# Side chain by side chain: a minibinder for a Panacea domain protein

The target is a bacterial Panacea domain-containing protein, or possibly one domain of it: MFRSQKVLEIISYLLSLNNNKIEKLKLIKELYLIDRASIDETDMSITGDEYFSLPHGPILSNTLNIINDLPNGNEWSEYLEIEQPYIIKLIKPYTYGYLSQRDKFHIKTISDKYKNYTASQLRNYTHSLPEWKEPHGSNRKIYFADIMKALGKSDEEIAYAKEEYDSISGLYKSLGIR

The starting design is a 64-residue minibinder: MIKKYEIKYDDRDKDTVDFLIERADKNPEDAVLEFVQEFNPPEEIIDRAADLYRQIRKIWRKQQ

Here is the predicted structure of the unmutated complex.
């Protein structure tokens, strides 16, 4: 389940590790790789977003939409700003109530690993991932199961992770949590 | 038996982890609901509790 306030914290923390600015393409690819690293470790994404194969690599659908809407003002506009249409800037420090120690570990690990990559280099790397499929005129969804298969997870592990995700999402809905 | 050093958490979540470890044999929905009913916590604590429980549950399942 996509957790908008937590994703804002993920982006804010990632930006704080990168001099408060990052190119949008690079940001989206690093967020994908952060989720992928979390799935590898624990069968759980951090963002809860949906993924699609686009010509420039995988994207996080909800995250990208909210980022693209920043110029119109939205719930993230207090902390994030688009500087020159392709640079995302952190404009206010954040207190990380949602981020766990494990979340920060994955964010920092990916940030450090790709610190010197250009956005194009990172995009090219994501094209090599088994779950990415070249789109043919329309966006192609990357399912959570496809990522888990690419990471070598068994069918039983994949089925259990899906059931657990659905259970927690159902609980959040009953409690009125977004 | 799950040992606390197997779980990655910070001091904010110590009591949450203590509560959830004792419920590792429950499904995630029931364990997190019991936590919410017991402590009536704010949303960010509920969210961290759910992520912690899924981590705890995965460790517990590997030990079965």
């Amino acid at each position: 389940m996509f957790r908008s306030q937590k994703v804002l914290e993920i982006i804010s923390y990632l930006l704080s590790l990168n001099n408060n600015k990052i190119e949008k393409l690079k940001l989206i690819k690093e967020l994908y790789l952060i989720d992928r690293a979390s799935i590898d470790e624990t069968d759980m994404s951090i963002t809860g977003d949906e993924y699609f194969s686009l010509p420039h690599g995988p994207i996080l659908s909800n995250t990208l939409n909210i980022i693209n809407d920043l110029p119109n003002g939205n719930e993230w506009s207090e902390y994030l700003e688009i500087e020159q249409p392709y640079i995302i800037k952190l404009i206010k420090p954040y207190t990380y109530g949602y981020l766990s120690q494990r979340d920060k570990f994955h964010i920092k690990t990916i940030s450090d690993k790709y610190k010197n990559y250009t956005a194009s280099q990172l995009r090219n790397y994501t094209h090599s991932l088994p779950e990415w499929k070249e789109p043919h005129g329309s966006n192609r969804k990357i399912y959570f199961a496809d990522i888990m298969k690419a990471l070598g997870k068994s069918d039983e592990e994949i089925a259990y992770a899906k059931e657990e995700y659905d259970s927690i999402s159902g609980l959040y809905k009953s409690l009125g949590i977004r | 038996m799950i040992k606390k050093y197997e779980i990655k958490y910070d001091d904010r979540d110590k009591d949450t982890v203590d509560f959830l470890i004792e419920r590792a044999d429950k499904n995630p929905e029931d364990a997190v609901l019991e936590f919410v009913q017991e402590f009536n916590p704010p949303e960010e604590i509920i969210d961290r509790a759910a992520d912690l429980y899924r981590q705890i549950r995965k460790i517990w399942r590997k030990q079965q």

The site has a greasy side and a polar side. The binder's helix 2 lies against a target helix bearing Ile168, Leu171 and Leu175. The binder's helix 3 shares that surface and extends to the target's Arg3 and Lys6, its loop around Thr42, and another loop running from Tyr96 to Ser100. A binder loop carrying Lys8 and Arg12 also reaches this polar side.

All structures and binding outcomes here are computed, and none of these binders has been made or tested. Each variant is built on the best design so far, the current lead, and compared with it.

## Helices 2 and 3 along the target's Leu171 helix

The first variant pairs E29D with I46E. Against the starting design, the predicted binding outcome is a large loss. Originally, the binder's Glu29 in helix 2 rests against the target's Ser167 and Leu171, while Ile46 in helix 3 meets target Ile177. The variant cannot be placed reliably on the target, so its contacts are unknown. Putting a carboxylate against a hydrophobic side chain is a plausible cost, but the two substitutions cannot be judged separately. Both are dropped.

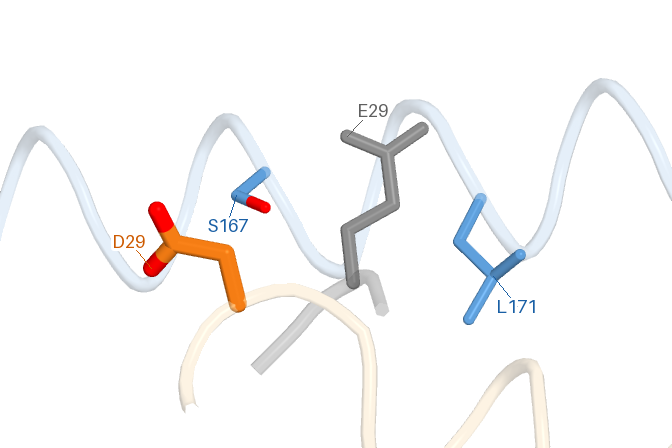
E29D near target Ser167 and Leu171, with the variant laid onto the earlier pose, the old side chain in gray, the new in orange and target residues in blue. The close-ups each come from a single predicted structure, whose polar contacts are dashed; the text counts only contacts that most of the models share.

A50V, in helix 3, is expected to improve binding. Alanine and valine both sit against the target's Ile168 and Tyr172, and valine's extra methyl groups probably fill that nonpolar space better. Elsewhere, the binder's Arg54 gains a hydrogen bond to the backbone of target Thr42, while binder Pro28 and Glu29 give up some packing. This variant becomes the current lead.

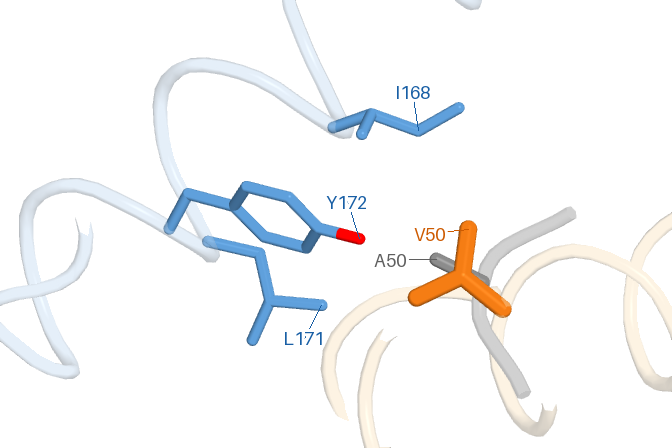
A50V with target Ile168, Leu171 and Tyr172.

Following D47E, a turn earlier in the same helix, predicted affinity is about the same as the current lead's. The longer glutamate keeps the salt bridge to target Arg3 and the contact with Tyr98, but loses the hydrogen bond to Tyr172. New packing between binder Leu33 and target Leu171 and Leu175 may offset that. Asp47 stays.

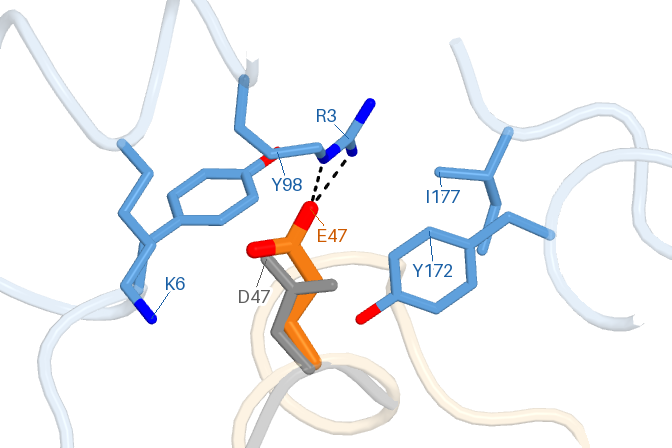
D47E among target Arg3, Lys6, Tyr98, Tyr172 and Ile177.

What Y9H and V32P together produce is much weaker modelled binding. In the binder's loop, Tyr9 only grazes target Gln101, whereas His9 hydrogen-bonds to it through its own backbone. In helix 2, proline touches target Leu171 just as valine does. These contacts do not explain the loss. Proline lacks the amide hydrogen that a helix relies on, so a disturbed helix 2 is a reasonable suspect, though the pairing leaves that unproven. Neither substitution is kept.

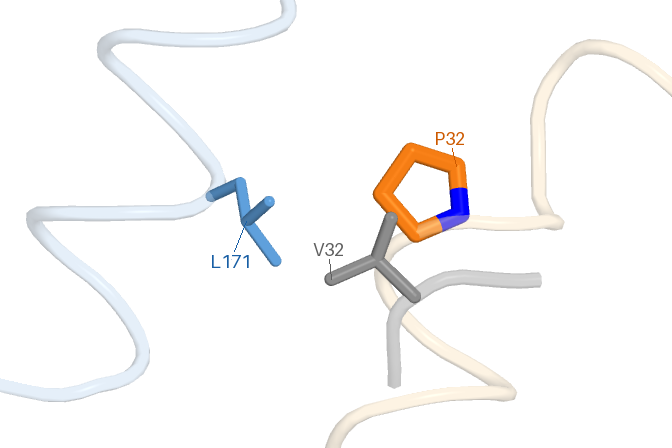
V32P beside target Leu171.

## The target's Tyr96 loop

For R48M, in helix 3, the computed outcome is a large loss relative to the current lead. The binder's Arg48 hydrogen-bonds to the backbone of target Gly97 and lies along Leu99 and Ser100. Methionine is also long and flexible, but its side chain cannot donate a hydrogen bond, and it finds no lasting contact. The binder's Arg12 loses its own hold on this loop too, which suggests that the two arginines support each other. Arg48 is retained.

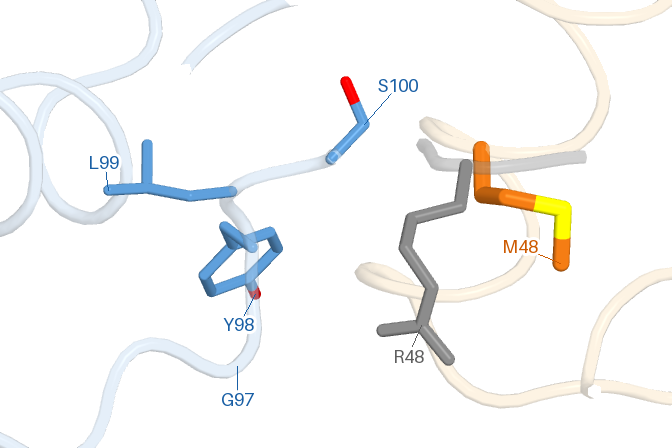
R48M with target Gly97, Tyr98, Leu99 and Ser100.

Combining R12Y with R48Y is expected to weaken binding severely. In the current lead, the binder's Arg12 hydrogen-bonds to the backbone of target Tyr96 and Leu99, whereas Tyr12 has no consistent partner. Binder Tyr48 does engage the loop, keeping a hydrogen bond to the Gly97 backbone and adding one to Leu99. Backbone bonds from position 48 therefore seem insufficient by themselves, although the cost of each tyrosine is unknown. The variant is set aside.

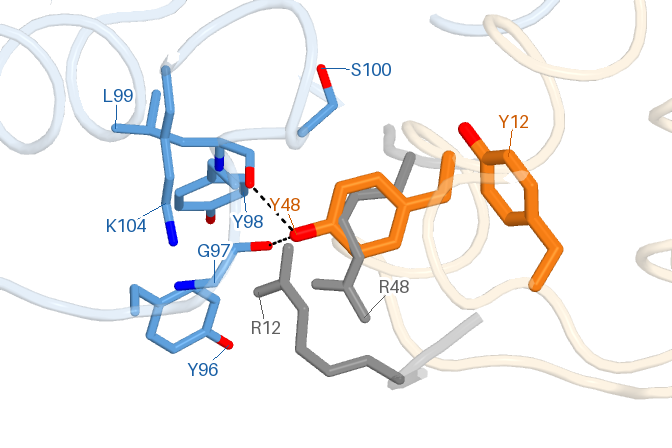
R48Y and R12Y with target residues Tyr96 through Ser100 and Lys104.

## Helix 2 at target Leu171

With V32L, predicted affinity increases over the current lead. Leucine meets the same target residue as valine, Leu171, and the neighboring binder Leu33 now joins it. Leucine reaches farther and is more at home in a helix than valine or proline, and either property could help. There is a distant change too, as binder Asp10 forms a salt bridge with target Lys104. The current lead now carries V32L and A50V.

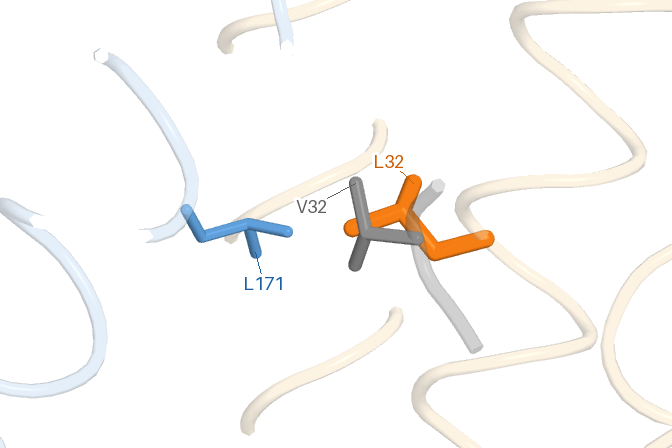
V32L beside target Leu171.

## The binder's loop at position 12

R12L produces far weaker binding in the prediction. A leucine side chain cannot replace arginine's hydrogen bonds to the backbone of target Tyr96 and Leu99, and it settles against nothing else. The surrounding loop changes its contacts as well: binder Asp11 engages target Ser100 and Gln101, while binder Lys8 lets go of Glu41 and Arg102. Because this substitution comes alone, it shows that Arg12 matters in its own right. The arginine stays.

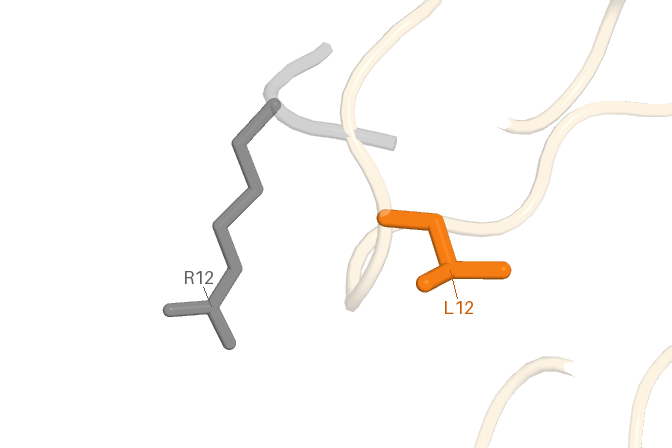
R12L, with the earlier binder laid onto the new pose and no target residue near enough to be drawn.

## Around target Glu164 and Met44

The predicted binding outcome for E29K with R54V is a gain over the current lead. In helix 2, Glu29 only brushes target Leu171, but Lys29 forms a salt bridge with Glu164 and a hydrogen bond with Ser167. In helix 3, the old Arg54 bridges to that same Glu164 and bonds to the Thr42 backbone, yet it also sits near the target's positive Arg102. Val54 simply nestles against target Thr42 and Met44.

One reading is that lysine takes over the pairing with Glu164 while valine removes a repulsion. Neither is tried alone, so the credit belongs to the pair, and both enter the current lead.

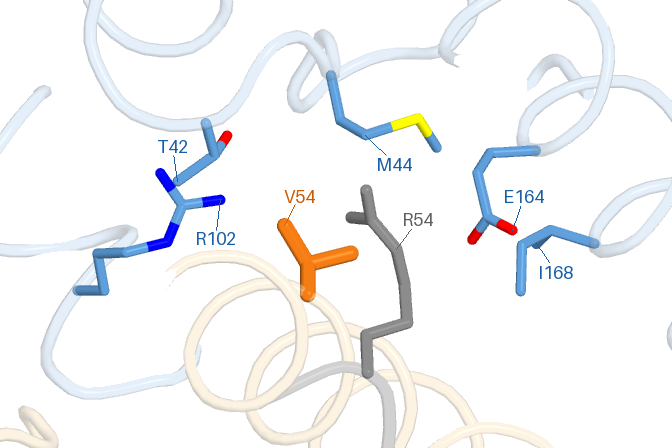
R54V among target Thr42, Met44, Arg102, Glu164 and Ile168.

## The polar stretch from target Tyr96 to Phe105

K8E together with R48V is expected to weaken binding. Lys8, in the binder's loop, lies across target Gln101, Arg102 and Phe105, whereas Glu8 hardly reaches Gln101. Binder Val48 still touches target Tyr98, but loses arginine's hydrogen bond to Gly97 and its contacts with Leu99 and Ser100. Both shorter side chains cover less of the target, so either could contribute. The current lead is unchanged.

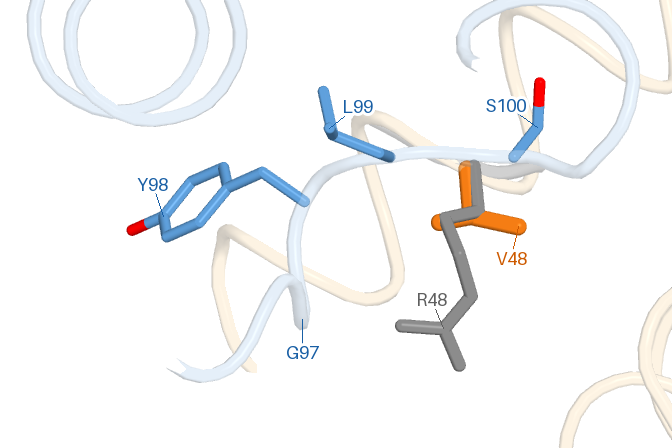
R48V with target Gly97, Tyr98, Leu99 and Ser100.

After Y9F, modelled affinity is maintained. Tyrosine and phenylalanine both make only glancing contact with target Gln101 from the binder's loop, so the hydroxyl group appears to do little for the interface. The current lead keeps Tyr9.

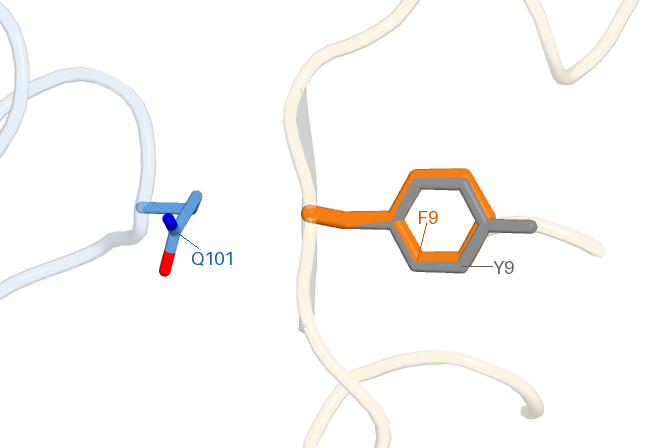
Y9F beside target Gln101.

What R48N and D51F produce, both in helix 3, is much weaker predicted binding. The short Asn48 loses the bond to target Gly97 and only skims Ser100. In the current lead, binder Asp51 hydrogen-bonds to target Ser100 and forms a salt bridge with Arg102. Phe51 trades these for packing against target Met44, Ser45 and Arg102. The whole binder shifts, and its Arg12 loses the bond to target Tyr96. Lost polar contacts and the added bulk may both play a part. Neither substitution is carried forward.

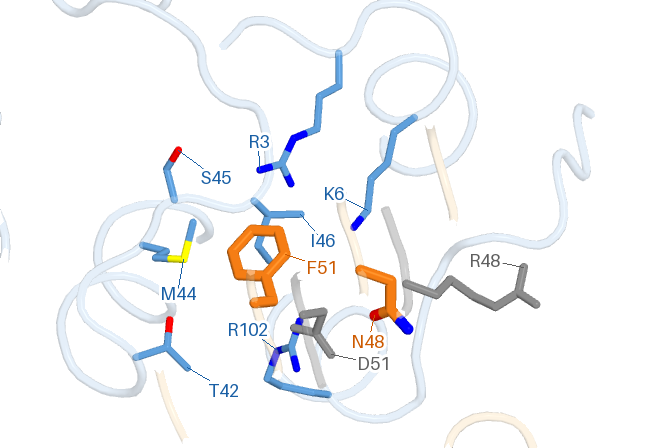
D51F and R48N with target residues including Arg3, Lys6, Met44, Ser45 and Arg102.

For R12E, the computed result is a loss against the current lead. The binder's Arg12 sits near the target's positive Lys104, so reversing its charge might look attractive. But glutamate forms no stable contact, and the bonds to the Tyr96 and Leu99 backbone disappear. Backbone carbonyls need a donor, and arginine's reach and donor groups apparently outweigh the nearby like charge. The substitution is discarded.

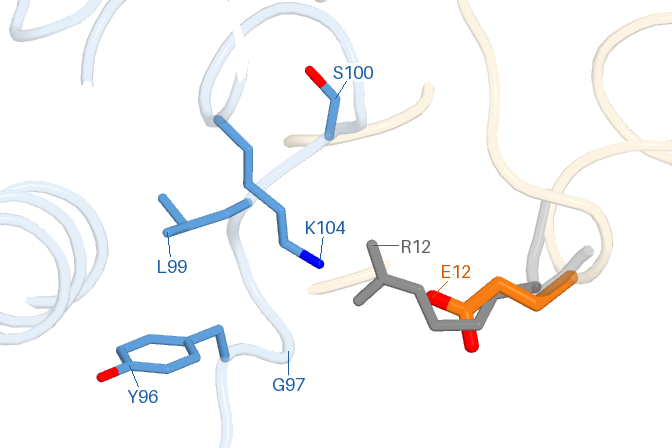
R12E with target Tyr96, Gly97, Leu99, Ser100 and Lys104.

## Contacts with target Arg3, Gln101 and Glu41

D47E, now made on the updated lead, is expected to leave binding about as it is. This time glutamate keeps both the salt bridge to target Arg3 and the hydrogen bond to Tyr172, and adds a salt bridge to Lys6. However, binder Glu43 loses its own bridge to Arg3, so the charge pairing may simply be redistributed. Asp47 remains.

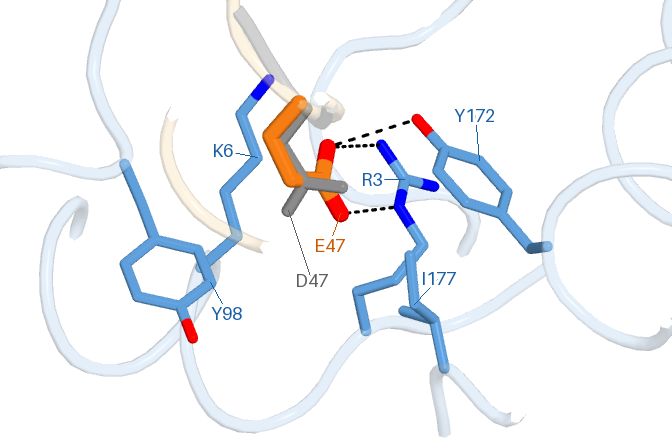
D47E with target Arg3, Lys6, Tyr98, Tyr172 and Ile177.

Predicted affinity following Y9W holds roughly level with the current lead. Despite its larger ring, tryptophan only grazes target Gln101, as tyrosine does. Extra aromatic surface at this loop position seems to find nothing to cover, and it is not adopted.

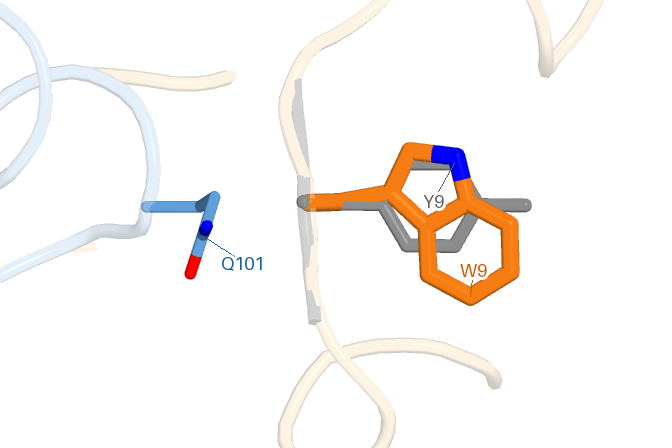
Y9W beside target Gln101.

K58R, toward the end of helix 3, produces essentially unaltered binding in the model. Lysine and arginine each hydrogen-bond to the backbone of target Glu41 and lean on Glu41 and Thr42. Either long, positive side chain appears to serve, and Lys58 stays.

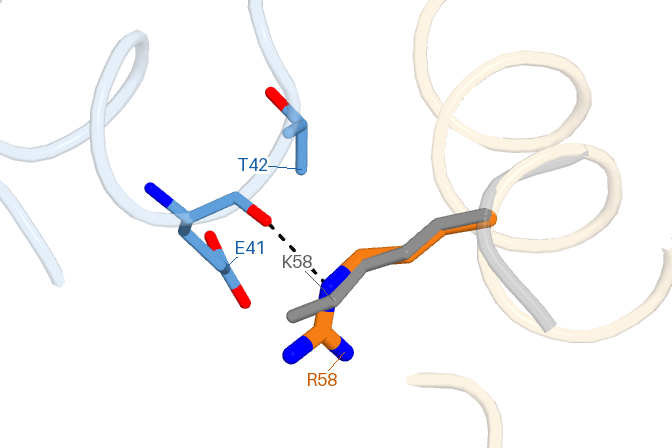
K58R with target Glu41 and Thr42.

## The whole interface

The best design overall carries E29K, V32L, A50V and R54V. It is predicted to bind far better than the starting design, and its interface is modelled with confidence.

Its sequence is: MIKKYEIKYDDRDKDTVDFLIERADKNPKDALLEFVQEFNPPEEIIDRAVDLYVQIRKIWRKQQ

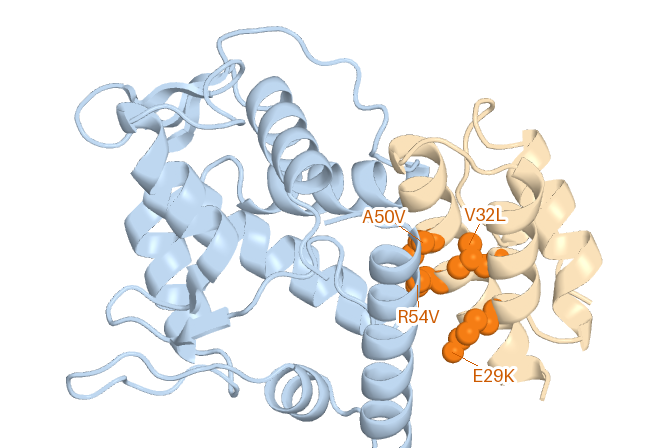
The final complex, with the target in pale blue, the binder in pale orange and side chains that differ from the start as orange spheres.

On the polar side, the predictions favor arginine at binder positions 12 and 48, where it can hydrogen-bond to the backbone of the target's Tyr96 loop. Every variant that replaces either one fares worse. Either acidic residue suits position 47, opposite target Arg3, and the favored design keeps Asp51 facing target Ser100 and Arg102.

On the greasy side, they favor modestly larger hydrophobic residues: leucine at binder position 32 against target Leu171, and valine at 50 against Ile168 and Tyr172. Lysine at 29 and valine at 54 are favored as a pair, serving target Glu164 and the Thr42 loop. There is room for choice at position 9, which accepts tyrosine, phenylalanine or tryptophan, and at 58, which takes lysine or arginine.

The predictions also caution against proline at binder position 32, acidic residues at 8 or 46, aspartate at 29 and phenylalanine at 51, though each appears only alongside another substitution. What they argue against most clearly is giving up Arg12 or Arg48.